# Shaping a minibinder for GPN-loop GTPase 2

Target, GPN-loop GTPase 2: MPLYGQVIIGPPGCGKTTYCNEMSKYLKEMGRRVAIINIDPANDSLCYEAAIDVSELITVEDVMDYVNLGPNGSLIYCIEYLEKRLDWFLEKLRQFNNYYLLFDCPGQVEIYTHHNSMKNIMSAITNKLDLRLCCVQLIDCHYCSDPGKYISALLMCTSTMYQMELPHVNILSKIDVAIKHKSKLLFNLDYYTDVLSLDHLLNALQNDPLTARYHRLNKAIVSLIEGQNIVSFVPLNVKDKRTIELVRKTIDRANGYIFSPEENQNAEMLNSVMKLDINDLTLDVLEDLPKTDSTEMMQN

Starting binder: MKKKWNKKTDIIEILEILALLYNDDGNFFDELSEEAWEKAADAIEMVLKGDDIDNFREFLKKVKDMIDEIIEEDEDE

Co-folded model of the target and the binder:
Amino acid sequence: MPLYGQVIIGPPGCGKTTYCNEMSKYLKEMGRRVAIINIDPANDSLCYEAAIDVSELITVEDVMDYVNLGPNGSLIYCIEYLEKRLDWFLEKLRQFNNYYLLFDCPGQVEIYTHHNSMKNIMSAITNKLDLRLCCVQLIDCHYCSDPGKYISALLMCTSTMYQMELPHVNILSKIDVAIKHKSKLLFNLDYYTDVLSLDHLLNALQNDPLTARYHRLNKAIVSLIEGQNIVSFVPLNVKDKRTIELVRKTIDRANGYIFSPEENQNAEMLNSVMKLDINDLTLDVLEDLPKTDSTEMMQN
Amino acid sequence: MKKKWNKKTDIIEILEILALLYNDDGNFFDELSEEAWEKAADAIEMVLKGDDIDNFREFLKKVKDMIDEIIEEDEDE
């Protein structure tokens, strides 16, 4: 019987540890046995109880202190060390042979550009444990507030999808925070989640004095991203179970997880989430704010 | 002594470096001339066509080195 799980990645501040905690709680409420595995050696404070914690083996702080490397170099060192200690990791993982696994992973760009160690670790555990994973990439919704940062997010997602070679779900996280703090979204939320055309984004880059100087580069990059045509996002507010259920559903389709009878019953109770219009998420957040703030944020 | 073009690996490297570039609020754009960025655009178009990109790899190394140096300066603070 195969095992199932998620590999959670994303830039710093995207909410990886919070996602692992809240998704684990949600899945347990649905009747799933869940174990969270911390393999990000840079994590120093977890809001969840880790079933396996790589910090017991090695941390970024230890490497920085004893090897005199910067944070990014130390992260790579830690992951290479974990790869060398794969025997330790596999032995620990075999203790959770009827659990759904959430892997809290390093999300920093450096881990994916310098070495293949993370990919090798994931490949080894999937093959040796018959583990079916979906890669879940969290991107903080504040990236949508700036055309350049949004392009950066699209590039990161595209690159990761090519490198990991797993089923892949991209998430715009913290949508409630981005809206509440008057993040200046140029477009409706569905423009950023659906990624249907980058023409309006390209125009926004050309109207920004900082990026307008490089209009040929901007156009070439947009063509590169559109030529790949593989990125879309699922919106997430961890306080809104409707979005957690949408994320769960998308991931289970990707990794092939099949509900238990208990999970089927619980899912029927949540069936109304299936009718979620993404633009309703913006309106719901604005209704929860003081009146003066909500009227300022209601621009299309 | 040309390296053989590996389209998948080279695309991944291009995407990673460009992602860092666009995330930096314009700091990296000012480090190179407008002519250098025009050459980058030409090279990306060549990659899309499947052409030889040896000169583009050299350019990407320079951009990567600048990004790495800026990151290291922040770590020292």
């Amino acid at each position: 019987m195969p095992l199932y799980g998620q590999v959670i990645i994303g830039p710093p501040g995207c909410g990886k540890t919070t996602y692992c905690n809240e998704m684990s709680k949600y899945l347990k409420e649905m009747g799933r046995r869940v174990a969270i595995i911390n393999i990000d050696p840079a994590n120093d404070s977890l809001c969840y109880e880790a079933a396996i914690d790589v910090s017991e083996l090695i941390t970024v702080e230890d490497v920085m202190d004893y090897v005199n490397l910067g944070p990014n170099g130390s992260l790579i060192y830690c992951i290479e060390y974990l790869e060398k200690r794969l025997d330790w990791f596999l032995e620990k993982l075999r203790q959770f042979n009827n659990y759904y696994l959430l892997f809290d992973c390093p999300g920093q760009v450096e881990i994916y550009t310098h070495h293949n160690s993370m990919k090798n670790i994931m490949s080894a555990i999937t093959n040796k444990l018959d583990l079916r994973l979906c890669c879940v990439q969290l991107i903080d919704c504040h990236y949508c507030s700036d055309p350049g940062k949004y392009i950066s997010a699209l590039l990161m997602c595209t690159s990761t999808m090519y490198q990991m070679e797993l089923p892949h779900v991209n998430i715009l996280s913290k949508i409630d925070v981005a809206i509440k703090h008057k993040s200046k979204l140029l477009f409706n939320l569905d423009y950023y989640t659906d990624v249907l055309s980058l023409d309006h984004l390209l125009n926004a880059l050309q109207n920004d004095p900082l990026t307008a100087r490089y209009h040929r580069l901007n156009k070439a990059i947009v063509s590169l991203i559109e030529g790949q045509n593989i990125v879309s996002f699922v919106p997430l507010n961890v306080k809104d179970k409707r979005t957690i259920e949408l994320v769960r559903k998308t991931i289970d389709r990707a990794n092939g997880y099949i509900f238990s009878p208990e999970e089927n019953q619980n899912a029927e109770m949540l069936n109304s989430v299936m009718k979620l219009d993404i633009n309703d998420l913006t309106l719901d957040v604005l209704e929860d704010l003081p009146k003066t703030d909500s009227t300022e944020m209601m621009q299309n | 002594m040309k390296k053989k073009w590996n389209k998948k690996t080279d695309i991944i490297e291009i995407l990673e470096i460009l992602a860092l570039l666009y995330n930096d609020d314009g700091n990296f754009f000012d480090e190179l001339s407008e002519e250098a960025w025009e050459k980058a655009a030409d090279a990306i178009e060549m990659v899309l066509k499947g052409d030889d990109i040896d000169n583009f790899r050299e350019f990407l190394k320079k951009v990567k080195d600048m990004i790495d140096e800026i990151i290291e300066e922040d770590e020292d603070e």

All structures and effects here come from comparing computed predictions, and none has been measured.

## Helices 2 and 3 of the binder

Step 1 makes two mutations in the binder, Asp42→Ser and Lys64→Gln. Asp42 forms a salt bridge with target Arg216, while Lys64 only grazes target Thr113. Predicted affinity seems about the same, so the starting design remains the parent sequence, the best so far. Ser42 hydrogen-bonds to Arg216, perhaps making up for the lost bridge, and Gln64 finds no lasting partner.

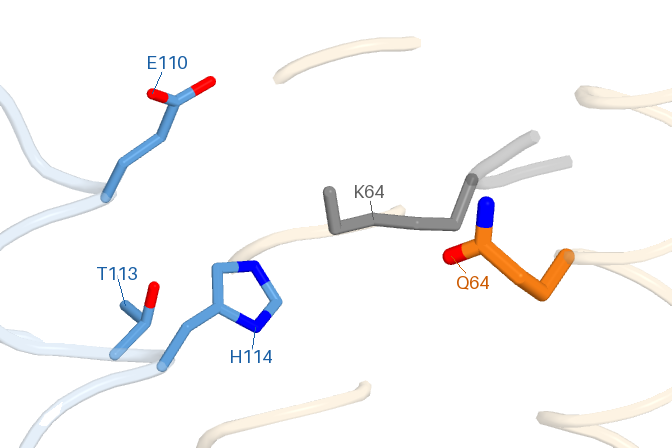
Lys64→Gln near target Glu110, Thr113 and His114, with the old side chain gray, the new one orange and target residues blue. Only one of the repeated predictions is pictured each time, with dashes for its possible hydrogen bonds; the text counts only contacts that most of the models share.

Step 2 tries Ile44→Arg and Leu48→Phe. Ile44 rests on target Ala220 and Leu224, and Leu48 on Ser223 and Leu224. The computed binding call is a loss. The variant cannot be placed reliably, but charge or extra bulk may suit this largely nonpolar surface poorly.

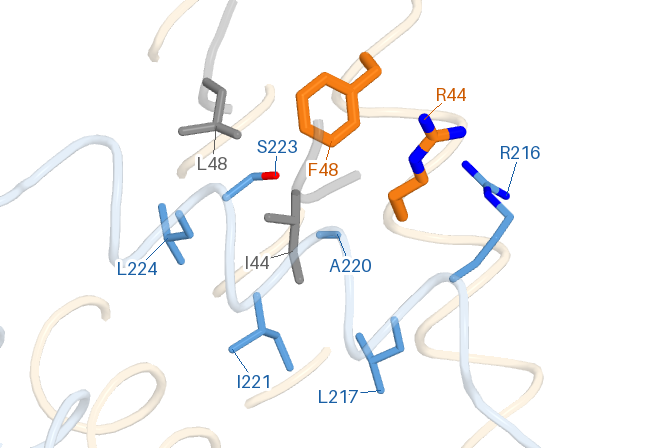
Ile44→Arg and Leu48→Phe, overlaid on the parent's pose beside target Ala220, Ser223 and Leu224.

## Helix 1 and the following loop

Step 3 combines Lys7→Arg and Ala19→Thr. Lys7 has no regular contact, while Ala19 touches target Leu155 and hydrogen-bonds through its backbone to Ser152. The pair gives a better predicted binder and is carried forward. Arg7 stays unengaged, but Thr19 meets target Val109 and Met156, suggesting that its branched side chain fills spare room. Binder Glu16, Leu18 and Leu20 also gain contacts, although Lys8 loses its salt bridge to target Glu165.

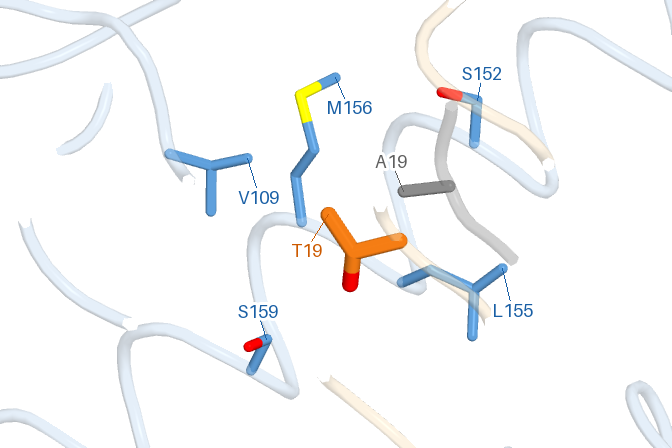
Ala19→Thr among target Val109, Ser152, Leu155 and Met156.

Step 4 brings Leu18→Lys and Phe29→Trp. Leu18 lies against target Leu155 and Ile221, and Phe29 against Tyr214. The predicted verdict is greatly reduced binding, with no dependable pose. Burying lysine's charge among hydrocarbon side chains is a plausible cause, though the larger tryptophan may contribute.

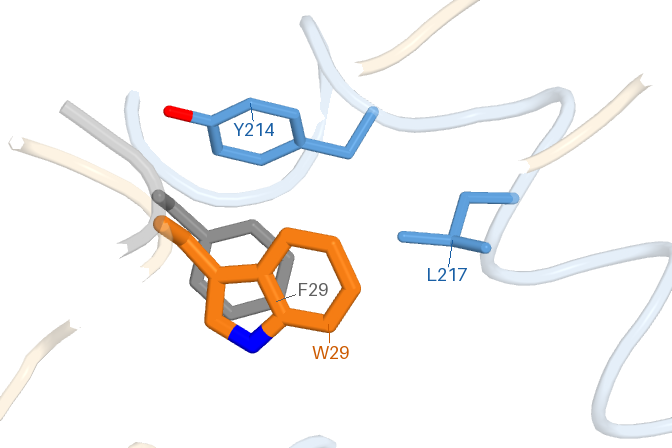
Phe29→Trp beside target Tyr214 and Leu217.

Step 5 makes Leu15→Phe, Tyr22→Trp and Glu75→Arg. Leu15 contacts target Thr158, Ser159 and Tyr162. Tyr22 nestles among target Ile151, Ser152, Leu155 and Ile221 and hydrogen-bonds to Asn218, while Glu75 bonds to the backbone of target Asn72. With these mutations, the binder is expected to rank below the parent sequence. Its placement is uncertain, but the bigger rings may overfill snug sites.

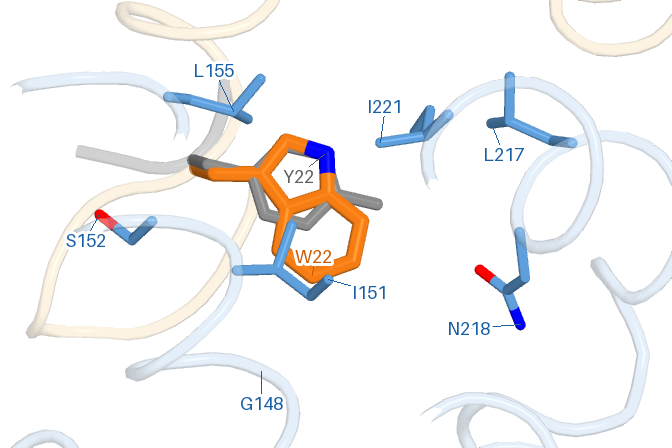
Tyr22→Trp among target Ile151, Leu155, Asn218 and Ile221.

Step 6 tries Ile11→Tyr, Tyr22→Val and Glu45→Tyr. Ile11 touches target Tyr162, Tyr22 occupies the site just described, and Glu45 pairs with target Arg216. Through these mutations, modelled affinity falls. No clear pose emerges. Valine lacks tyrosine's reach and hydroxyl, and Tyr45 cannot form a salt bridge, so either loss could matter.

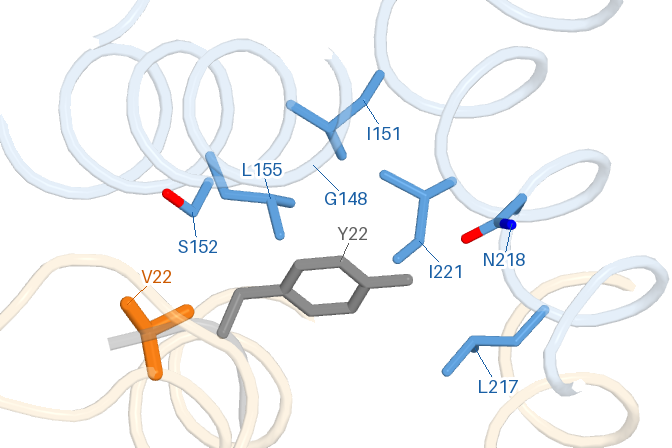
Tyr22→Val among target Ile151, Ser152, Asn218 and Ile221.

Step 7 pairs Glu16→Ser with Asp42→Ser. Glu16 leans on target Thr113 and His114 and hydrogen-bonds to Gln163, while Asp42 bridges to Arg216. Predicted affinity appears higher, and both serines join the parent sequence. Ser16 keeps the Gln163 bond and adds one to the Thr113 backbone, and Ser42 bonds to Arg216. A short polar residue may fit better at position 16, since step 1 included Ser42 without a gain, but neither mutation is tested alone.

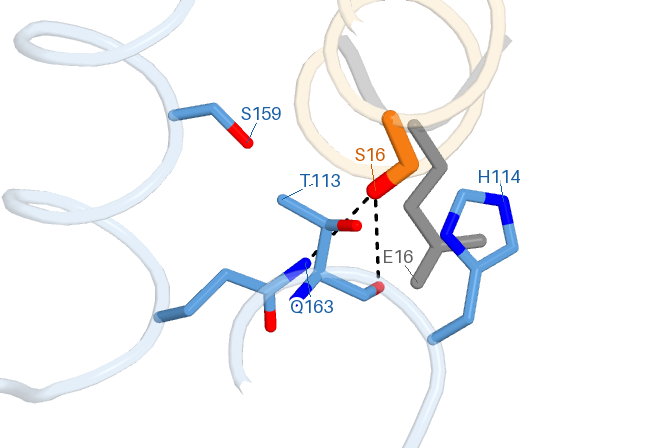
Glu16→Ser near target Thr113, His114 and Gln163.

Step 8 alters the loop with Asp24→Pro and Phe29→Leu. Asp24 has no steady partner, and Phe29 covers target Tyr214 and Leu217. The computed binding call is a gain, and both mutations are kept. Pro24 now meets target Tyr143 and Leu29 retains Tyr214, although binder Thr19 loses contacts. Proline may help by adding nonpolar surface and stiffening the loop, though its share cannot be separated from leucine's.

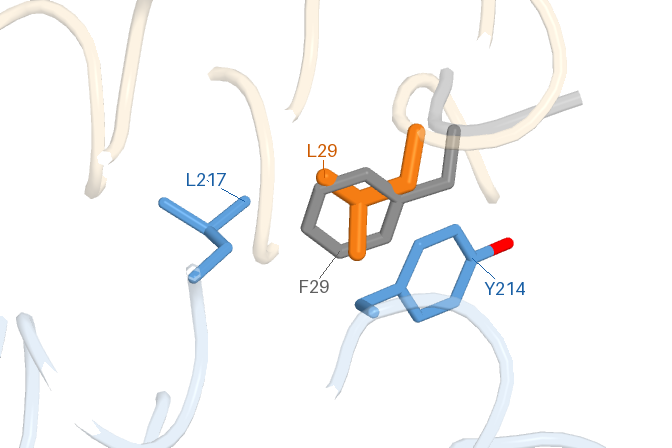
Phe29→Leu beside target Tyr214 and Leu217.

## Around target Tyr162 and Leu224

Step 9 makes Leu15→Glu and Glu75→Asp. Leu15 sits against target Thr158, Ser159, Tyr162 and Leu224, and Glu75 against target Gly70, Pro71 and Asn72. The pair yields a far poorer predicted binder. Glu15 hydrogen-bonds to target Thr158 and Gln228 but still lies against Tyr162 and Leu224, while Asp75 keeps only Gly70. The new bonds probably fail to repay the cost of stripping water from a carboxylate.

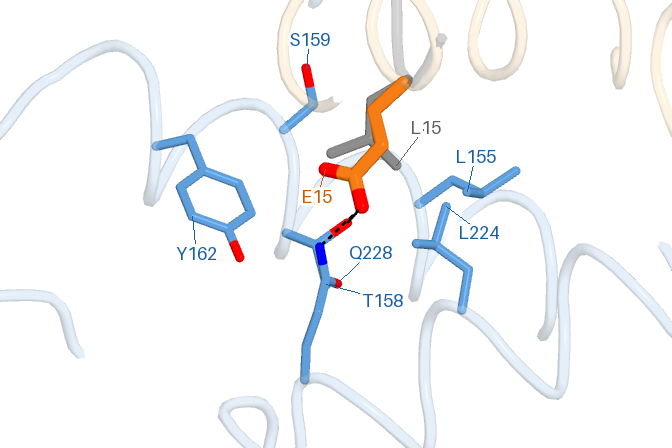
Leu15→Glu among target Thr158, Tyr162, Leu224 and Gln228.

Step 10 combines Ile12→Lys, Asn23→Ser and Lys64→Gln. Ile12 touches target Tyr162, Asn23 is unengaged, and Lys64 now rests on target His114. The predicted verdict is reduced binding. Lys12 keeps Tyr162 and bridges to target Glu165, but approaches target Lys119, whose like charge may offset the benefit. Ser23 brushes target Ser152, and Gln64 trades packing for a hydrogen bond to His114.

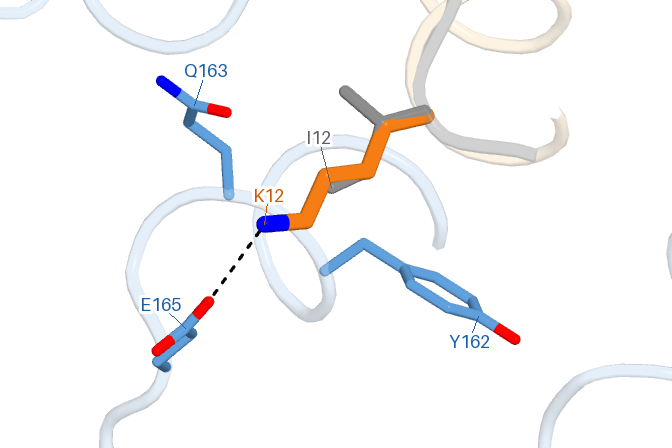
Ile12→Lys near target Tyr162, Gln163 and Glu165.

Step 11 tries Lys8→Leu and Leu48→Phe. Lys8 contacts target Tyr162, and Leu48 contacts Ser223 and Leu224. With this pair, the binder is expected to rank far below the parent sequence. There is no trustworthy pose to inspect, but both variants carrying Phe48 fare badly, hinting that a ring is unwelcome there.

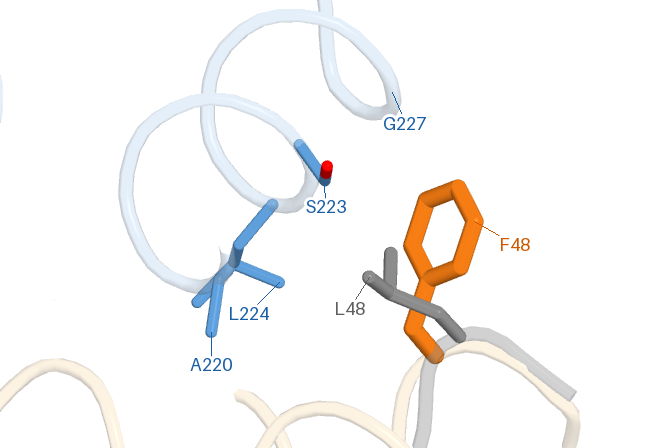
Leu48→Phe beside target Ala220, Ser223, Leu224 and Gly227.

Step 12 brings Leu20→Phe and Ile44→Val. Leu20 touches target Glu110 and His114, and Ile44 touches Ala220 and Leu224. Through these mutations, modelled affinity holds roughly steady, and neither is kept. Phe20 retains only His114, whereas Val44 preserves both partners, suggesting that a slightly smaller aliphatic side chain is tolerated.

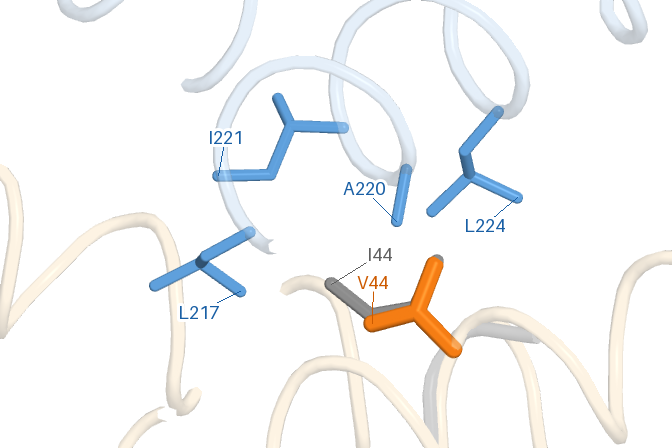
Ile44→Val among target Leu217, Ala220, Ile221 and Leu224.

Step 13 makes Ser16→Tyr and Glu45→Trp. Ser16 bonds to the backbone of target Thr113 and touches His114, while Glu45 bridges to Arg216. Predicted affinity seems much lower, and the binder's position is unresolved. Both mutations put large rings in place of polar contacts, so crowding and lost bonds are reasonable suspects.

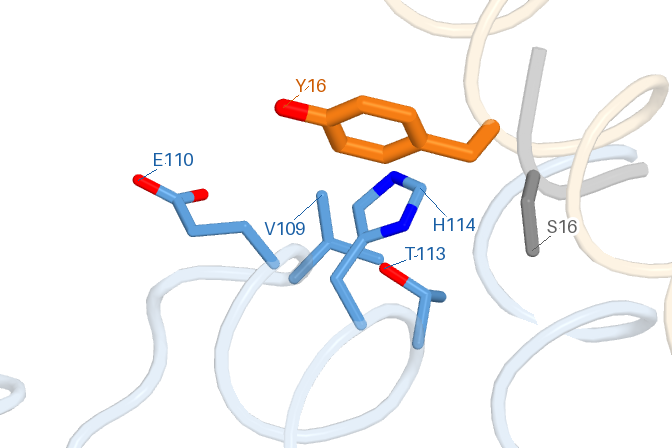
Ser16→Tyr near target Val109, Glu110, Thr113 and His114.

Step 14 pairs Asp30→Trp with Ile44→Phe. Asp30, in the loop, forms a salt bridge with target Arg213 and a hydrogen bond with Tyr214. Ile44 still rests on target Ala220 and Leu224. The computed binding call is a large loss. Without a reliable structure the cause stays open, but tryptophan cannot keep the bridge, and phenylalanine may be too bulky.

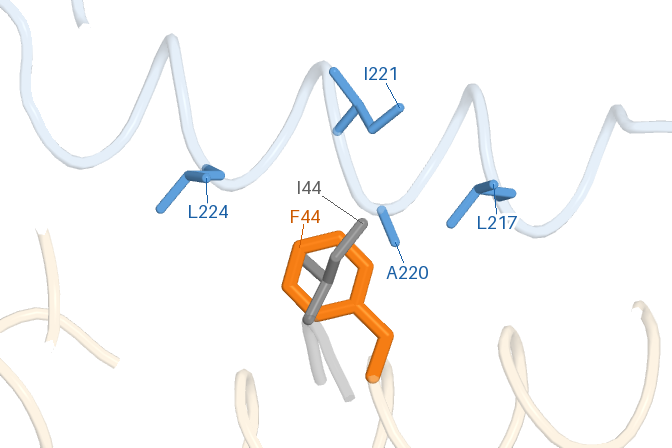
Ile44→Phe among target Leu217, Ala220, Ile221 and Leu224.

Step 15 combines Ile14→Leu, Val47→Phe and Leu48→Ile. Ile14 just brushes target Leu224, Val47 makes no regular contact, and Leu48 meets Ser223 and Leu224. The trio gives a better predicted binder and becomes the parent sequence. All three new side chains press against Leu224. Enclosing that leucine more fully may outweigh losses elsewhere, including binder Ser16's bond to target Thr113.

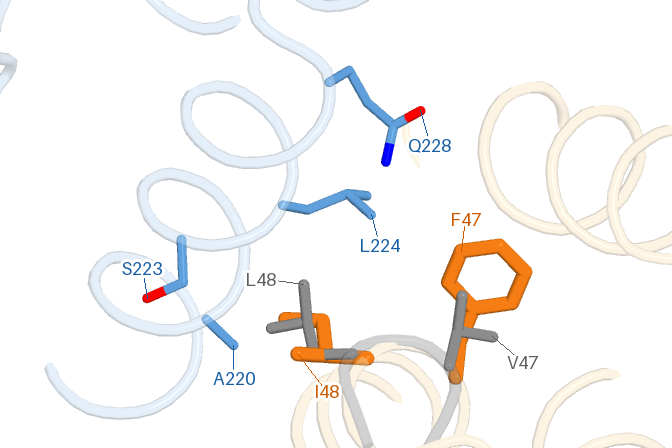
Val47→Phe and Leu48→Ile near target Ala220, Ser223, Leu224 and Gln228.

## The edge near target Glu165

Step 16 tries Ile12→Lys and Asn23→Ser. Ile12 now touches target Tyr162 and Gln163, and Asn23 remains free. The predicted verdict is essentially unchanged binding, so the parent sequence stands. Ser23 finds no partner, and Lys12 again balances attraction to target Glu165 against proximity to Lys119. This casts suspicion on Lys64→Gln in step 10, though the parent sequence differs and step 1 tolerates that mutation.

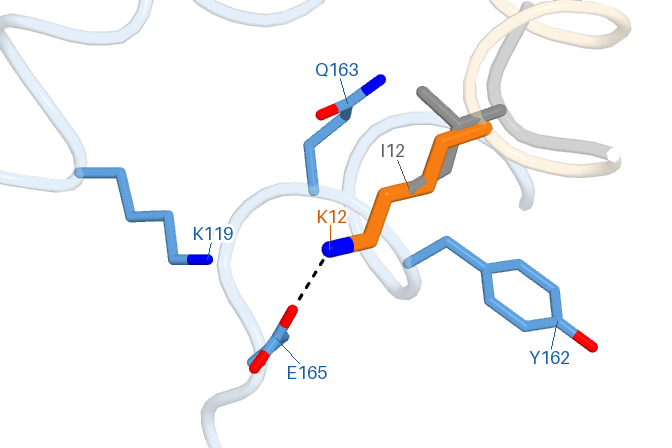
Ile12→Lys among target Lys119, Tyr162, Gln163 and Glu165.

Step 17 makes Ile12→Lys, Ile71→Lys and Asp76→Lys. Ile12 has the same partners, while Ile71 and Asp76, on helix 3, have no lasting ones. With these mutations, the binder is expected to rank alongside the parent sequence, which is retained. Lys12 repeats its mixed contacts, Lys71 bridges to target Glu110, and Lys76 stays free. The added bridge brings no evident gain, perhaps because water competes for both charges.

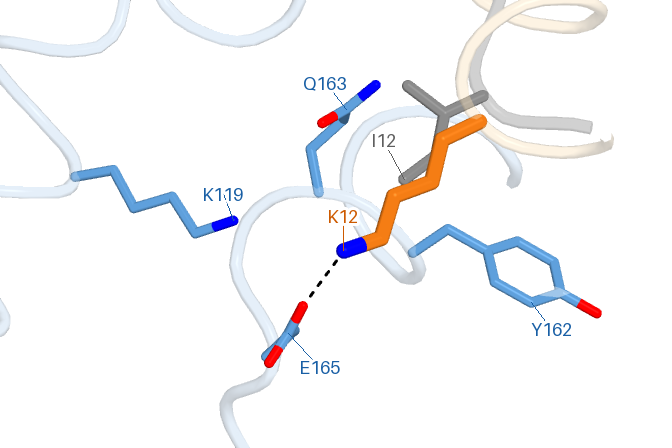
Ile12→Lys with target Lys119, Tyr162, Gln163 and Glu165.

## What this target wants from a binder

The best design comes from step 15, also carries the mutations of steps 3, 7 and 8, and is predicted to bind far better than the start.

Final binder: MKKKWNRKTDIIELLSILTLLYNPDGNFLDELSEEAWEKAASAIEMFIKGDDIDNFREFLKKVKDMIDEIIEEDEDE

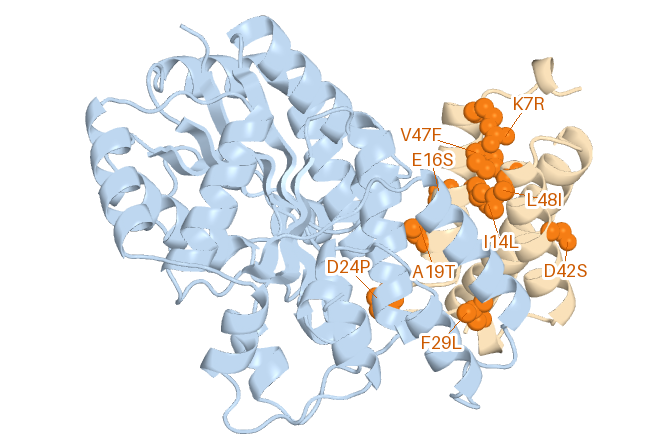
The final complex, with the target pale blue, the binder pale orange and side chains that differ from the start as orange spheres.

The predictions favor an aliphatic core: binder Leu15 against target Thr158 and Tyr162, Leu18 against target Leu155, and Leu14, Ile44 and Ile48 around target Leu224, joined by the ring of Phe47. They also favor compact side chains at binder positions 16 and 19. In the loop, Tyr22 supplies both packing and a hydrogen bond to target Asn218, Pro24 meets target Tyr143, and Leu29 and Asp30 engage target Tyr214. Binder Glu38, Ser42 and Glu45 offer acidic or polar partners to target Arg216.

Because the mutations come in groups, the warnings are inferences. The predictions argue against charge at binder positions 15, 18 and 44, against large rings at 15, 16, 44, 45 and 48, and against replacing Tyr22. Extra salt bridges at the edge bring no predicted gain, whereas the improved designs mostly add close packing or hydrogen bonds from short side chains.